Interviewer: The target is an SRPBCC family protein from Actinomycetes: MAIVEKSTILGASADAVWAAVKTPSAFRRVTRGLVMMPVIRNRTDEWQLGETVVGWVFLFGFIPFSRHHLHVASISEDSRTLTSQERGGVVRKWNHDIVVTPVNESQCEYLDRIDISAGLLTPLIVVYAHWFYRMRQRRWRVLAKELKP

The starting minibinder is: DEDFGSILSFLAEYFNENYQDRFEEYQDEYDEEFEEDIEKLQRLFDEAMKNPNDPKSWEELKKQARKVFIKFLQIMAAAIAEIAKSQ

The two are predicted to dock like this:
């Protein structure tokens, strides 16, 4: 069991970033070329509380990696927090919190916190998570510049 | 084996506490090149989907996918090696 936590400052308001966080469209934008999940490829509606999405995840867009389960466990408007409970293949637990916190009118802090369990592979998956969320947060910094205040 | 599982959990936590900064510095050296490689991969995927009967498009895509995947494995291996050096 391991906790990976990474945060970054984004150049957009907390409300603008939070609105984007609630969409699969933003998920696809920040994971483009890293992972692809076909079941949400064309989805335009927001994540729904209590939904479970099941489908293959493809590494680098093409390599079948695992049959992934993603459950939207909570969406809190008051704390701008979205929580998912995920698993797939050798990853038994990937519980992910996204927290968006205002810094000022034009900036916010975006935090990813991941609770990981993958048995014997947990150290490797932790290194992967650090890589993945660093890449993802760099892409969030680019996306934030495109968001309206 | 509980002893083996405990060792692996310790190693994961040890990386989190002691080596993530060094891994991030290592990753910074490769980040722009790696992002360019991934962007090219996505462009080649888009081209192959537009011309699905062109075997050259698919061959270029496979070549780039292999390059990106090997580089990813090298980054992962470097991080594991840092953990192993520590004990």

Where do they meet?

Designer: The binder's two helices lie against a helical stretch of the target, including V127, H130, W131, R134, R138 and R139, with target loops around G33 and F60 and an N-terminal strand alongside. All structures here are modeled, and every statement about binding is a prediction drawn from them, not a measurement.

Interviewer: What does Q27L/Q42H do?

Designer: It is predicted to weaken binding. On helix 1, Q27 originally rests against target W131 and R134, and Q42 against target R32. The variant cannot be placed reliably, so its contacts are unknown.

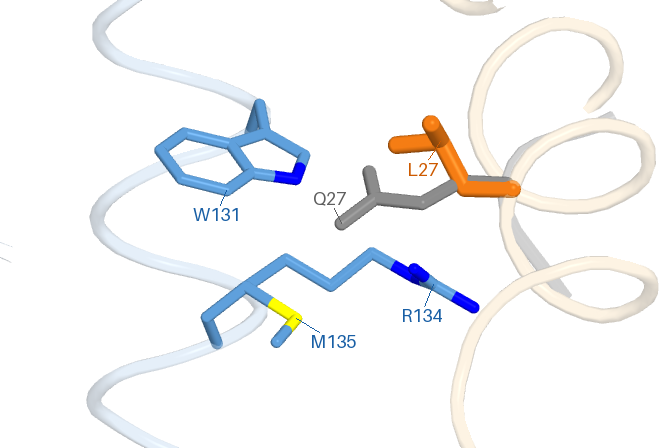
Q27L near target W131, R134 and M135, with the old side chain gray, the new one orange and target residues blue. These views use one predicted model apiece and draw its polar contacts as dashes; some don't hold up in repeat predictions, and the text doesn't count them.

Interviewer: And N16Q/D46Y/M76F?

Designer: That is a poorer predicted binder. Binder N16 hydrogen-bonds to target H130 and the I3 backbone, D46 grazes target R32, and M76, on helix 2, meets target V127 and Y128. Larger side chains might fit badly, but no dependable pose emerges to check.

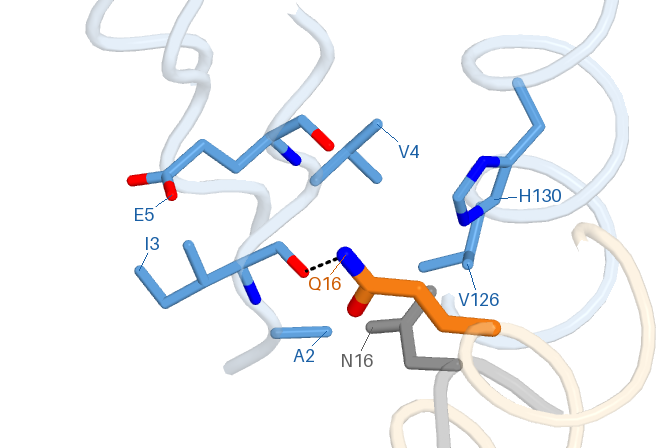
N16Q near target I3, V4, V126 and H130.

Interviewer: How about E35Q/F72L?

Designer: It is expected to reduce affinity. The substitutions remove the charge pairing E35 with target R139, and the helix 2 ring nestled among target F60, Y128 and W131. Either could matter, and the new arrangement is uncertain.

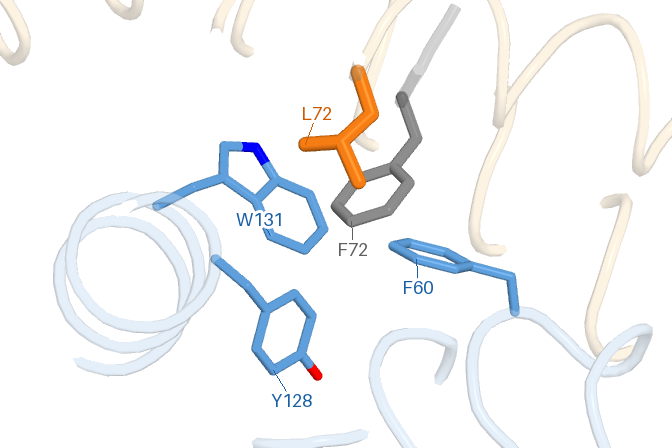
F72L near target F60, Y128 and W131.

Interviewer: What about D28Y/D31E/E35Q?

Designer: This is predicted to be deleterious. These helix 1 acids form salt bridges with target R134, R138 and R139. Removing two charges plausibly weakens that pairing, though the pose is again unresolved.

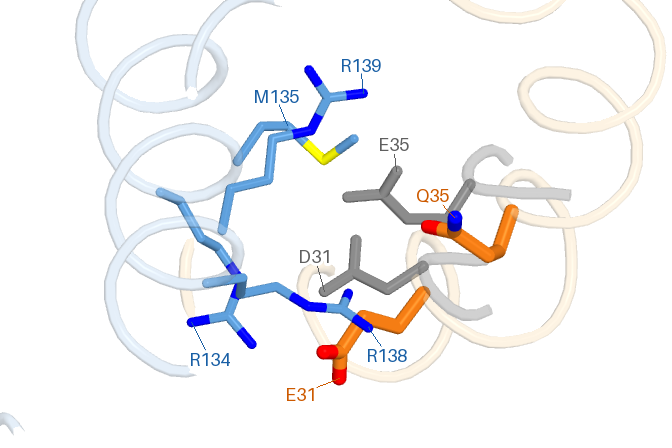
D31E/E35Q laid onto the earlier design's pose, near target R134, R138 and R139.

Interviewer: And D28E/F69V?

Designer: It is predicted to strengthen binding greatly, and becomes the incumbent. The contacts don't explain why. E28 only brushes target R134, where D28 made a salt bridge, and helix 2 position 69 trades a faint touch on target F60 for one on I63. Binder L41 and F45 also leave target F62.

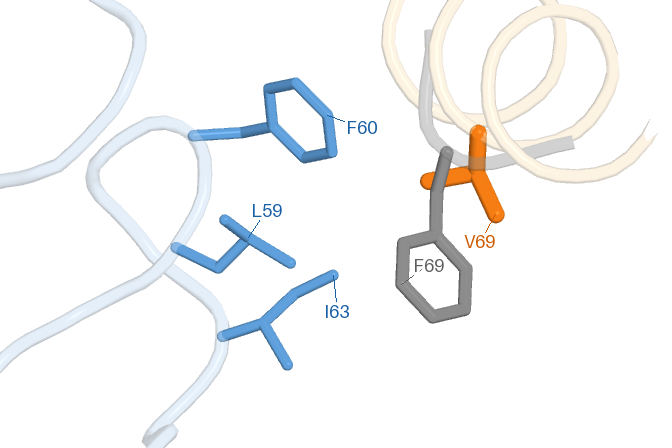
F69V near target L59, F60 and I63.

Interviewer: What does N16Y/I80L do to that incumbent?

Designer: The pair is predicted to be damaging. Y16 lies against target H130 but lacks both of the asparagine's hydrogen bonds, which may be the cost. On helix 2, L80 settles onto target L124, which I80 only skimmed, while binder F15 loses target V127.

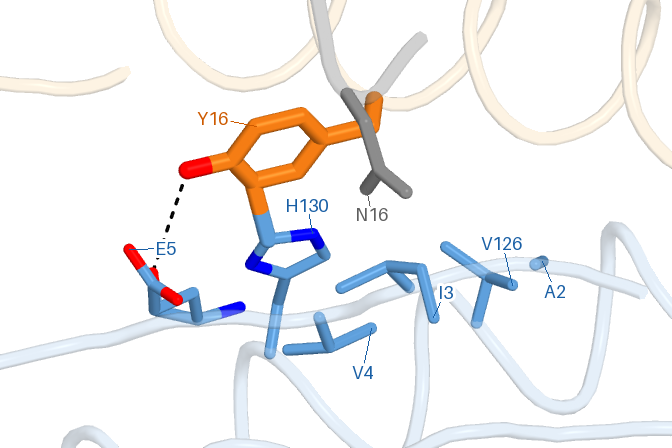
N16Y near target I3, V4, V126 and H130.

Interviewer: And E13R/F15Y/V69E?

Designer: Affinity is expected to fall. On helix 1, R13 gives up the glutamate's contact with target A2, and Y15 keeps target V127 but swaps H130 for P123. E69 loses the light touch on target I63. No single cause stands out.

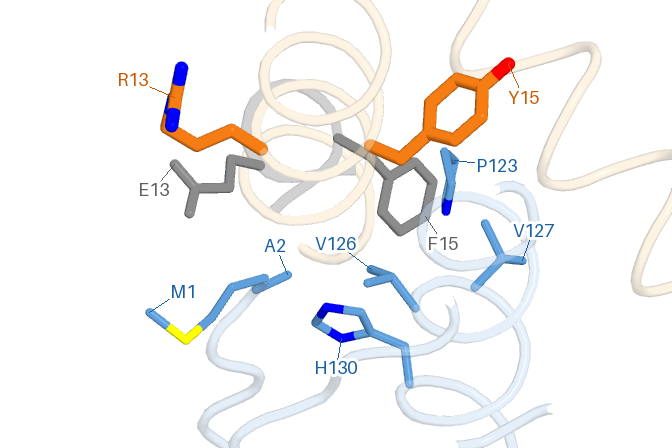
F15Y/E13R near target A2, P123, V127 and H130.

Interviewer: What about Q27L/I80L?

Designer: Predicted binding weakens. L27 keeps the glutamine's target partners, W131 and R134, while L80 loses even the slight contact with target L124 and V127. Those changes say little about the cause.

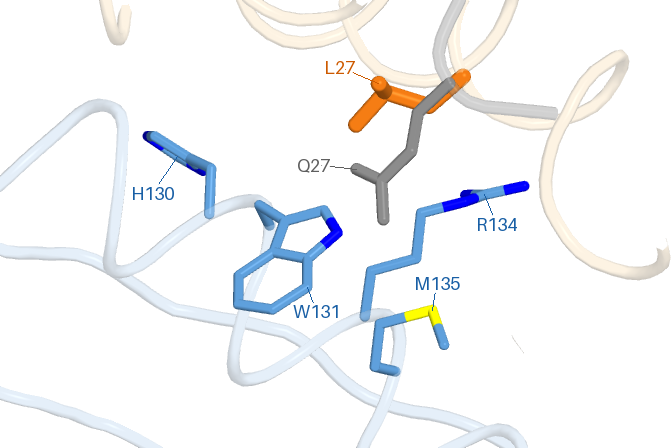
Q27L near target H130, W131 and R134.

Interviewer: And F23Y/Q27L/A79G?

Designer: This is a better predicted binder and the new incumbent. On helix 1, Y23 keeps target H130 and exchanges W131 for V127, while L27 retains its partners. On helix 2, G79 has less contact with target V127 than alanine did. Binder D31, I38 and I83 gain packing against target R134, F60 and P123, respectively. Losing a methyl group may let the helices settle differently, but no substitution can be credited alone.

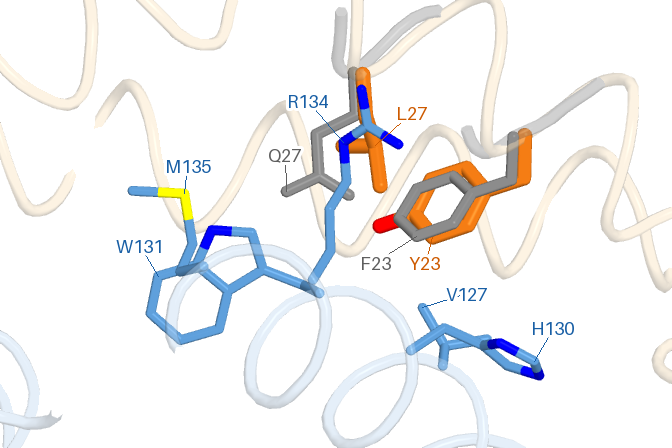
Q27L/F23Y near target V127, H130, W131 and R134.

Interviewer: How does A48V/I75Q/I80L compare?

Designer: It is predicted to be neutral, so the incumbent stays. Position 48 remains off the interface, and L80 meets target L124 as I80 does. On helix 2, Q75 keeps the packing against target W131 and adds a hydrogen bond, perhaps offset by binder D31 and I38 losing their new packing.

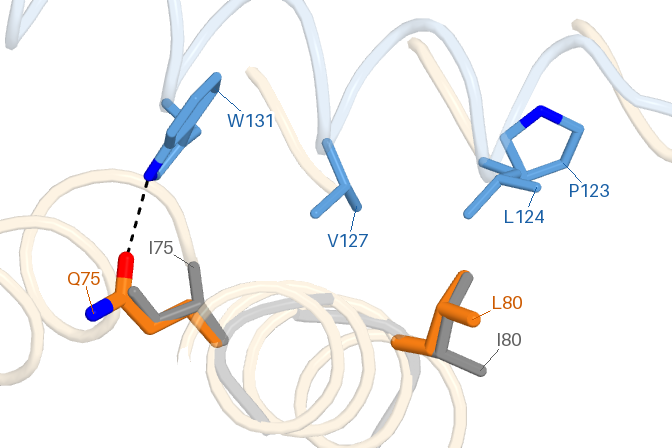
I80L/I75Q near target L124, V127 and W131.

Interviewer: And F34D/E35Q?

Designer: That is predicted to weaken binding severely. The F34 ring on helix 1 sits against target F60 and W131, whereas D34 leaves both for target M135. Q35 reduces the salt bridge with target R139 to a hydrogen bond. Putting a charge into an aromatic cluster is probably costly, though both substitutions may contribute.

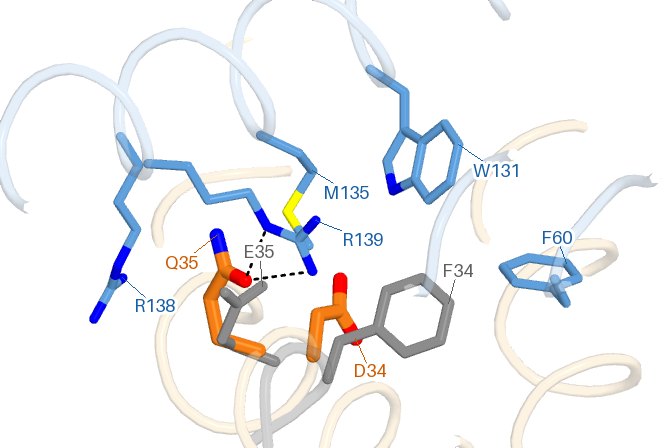
E35Q/F34D near target F60, W131, M135 and R139.

Interviewer: What about F4P/F34M/R66V?

Designer: It is predicted to be tolerated, without displacing the incumbent. M34 preserves both contacts with target F60 and W131, suggesting that a flexible hydrophobic chain can replace the ring. Binder position 4 only grazes target L120 either way, and position 66 makes no lasting contact.

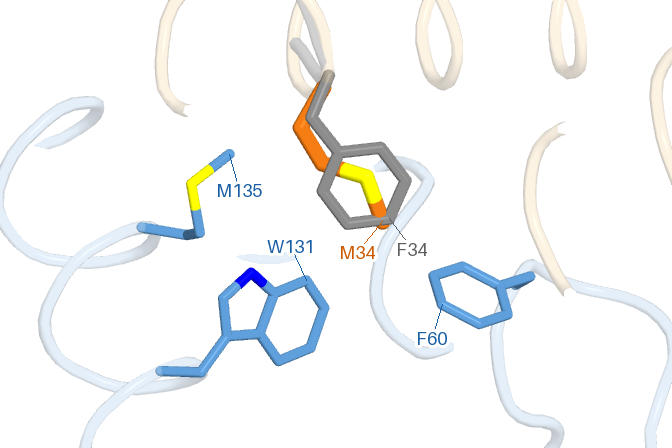
F34M near target F60, W131 and M135.

Interviewer: And F4P/F45G/I80L?

Designer: Expected affinity is essentially unchanged, and the incumbent remains. P4 still skims target L120, and L80 keeps target L124. Binder F45 has no persistent target contact by now, which may be why losing its ring matters little.

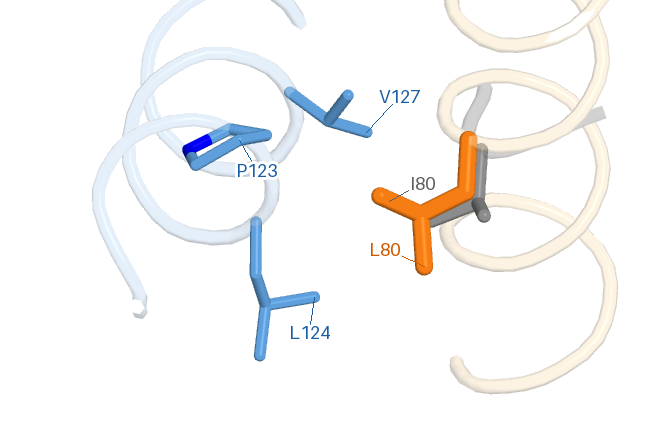
I80L near target P123, L124 and V127.

Interviewer: How does L8V/E35Q fare?

Designer: It is a poorer predicted binder. Early in helix 1, V8 keeps target L120 and P123 and adds T122. Q35 again has only a hydrogen bond to target R139, and new salt bridges from binder E28 and E32 don't rescue the variant. Every variant containing E35Q fares worse, which suggests the charge matters, although it is never changed alone.

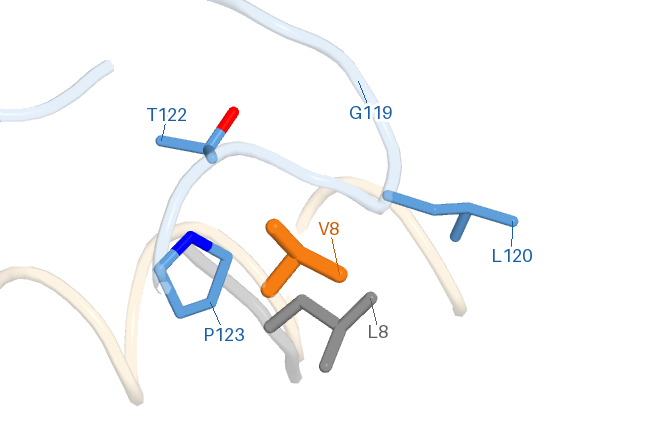
L8V near target L120, T122 and P123.

Interviewer: And N16Y/E24D?

Designer: This is expected to enhance affinity, and takes over as incumbent. Y16 gives up the bond to the target I3 backbone, but spreads across target V4, V126 and H130 and hydrogen-bonds to H130. Two turns along helix 1, D24 keeps salt bridges with target K6 and R134 and adds its own bond to H130. Binder L27 loses target W131. Since N16Y earlier appeared in a poorer variant, its value probably depends on its surroundings.

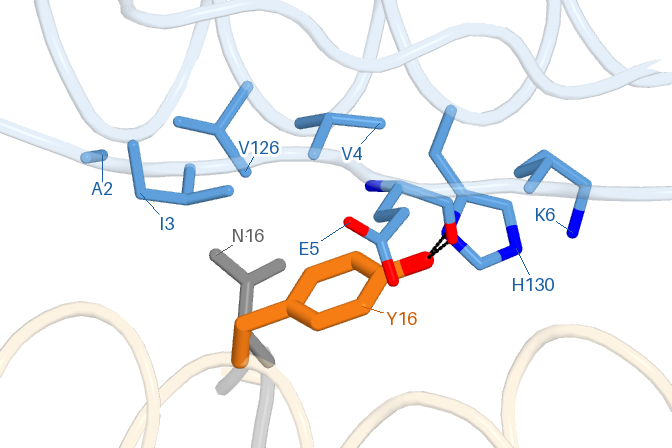
N16Y near target V4, K6, V126 and H130.

Interviewer: What about D21K/E32D?

Designer: The pair is predicted to be neutral, leaving the incumbent in place. Binder position 21 stays clear of the target with either charge. D32 forms a salt bridge with target R138, which E32 hardly reached, but an exposed ion pair may add little.

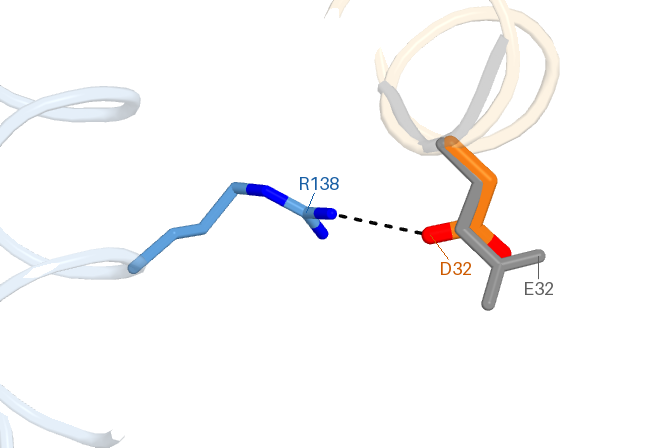
E32D near target R138.

Interviewer: And D24E/L41N/K85R?

Designer: It is predicted to be deleterious. E24 keeps the salt bridge with target K6, but loses the one with R134 and the bond to H130. N41 hydrogen-bonds to the target F60 backbone, where leucine made only glancing contact, and position 85 stays off the interface. The pose shifts, with binder Y23 losing target V127 and H130 and binder F34 losing target F60. The shorter acid may fit better, but its effect isn't isolated.

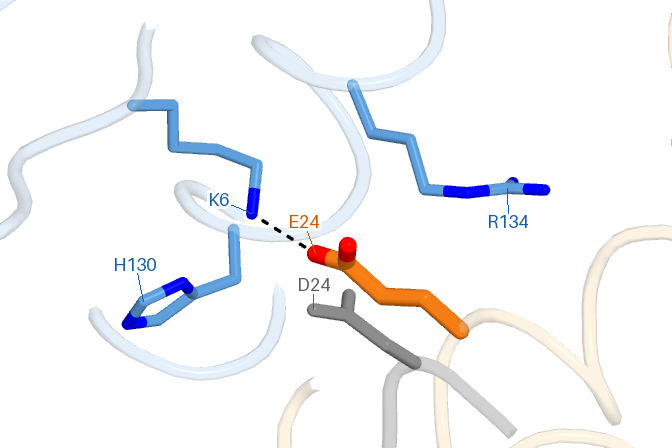
D24E near target K6, H130 and R134.

Interviewer: Which design is best overall?

Designer: The one carrying N16Y/F23Y/E24D/Q27L/D28E/F69V/A79G, a far better predicted binder than the start, with a confidently modeled interface: DEDFGSILSFLAEYFYENYQDRYDEYLEEYDEEFEEDIEKLQRLFDEAMKNPNDPKSWEELKKQARKVVIKFLQIMAAGIAEIAKSQ

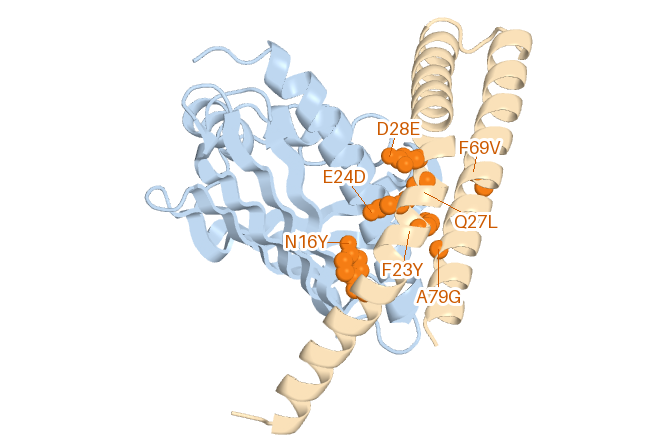
The whole final complex, with the target pale blue, the binder pale orange and side chains that differ from the start as orange spheres.

Interviewer: What does this target want from a binder?

Designer: The predictions favor a hydrophobic core with acids alongside. Binder F34, I38, V68, F72 and M76 cover the patch around target F60, Y128 and W131, while I80 and I83 reach target P123 and V127. Position 34 appears to need a sizeable nonpolar side chain, either phenylalanine or methionine, whereas position 75 accepts glutamine.

Around target H130, they favor Y16, Y23 and a short acid at 24, combining ring packing with hydrogen bonds. Binder D24, D31 and E35 pair with target K6, R134, R138 and R139. Peripheral binder positions such as 4, 21, 45, 48 and 66 look permissive.

They argue against a charge at binder position 34, neutralizing E35, or assuming that an extra polar contact will help. Because these substitutions all come in groups, the predictions support the combinations more firmly than any single residue.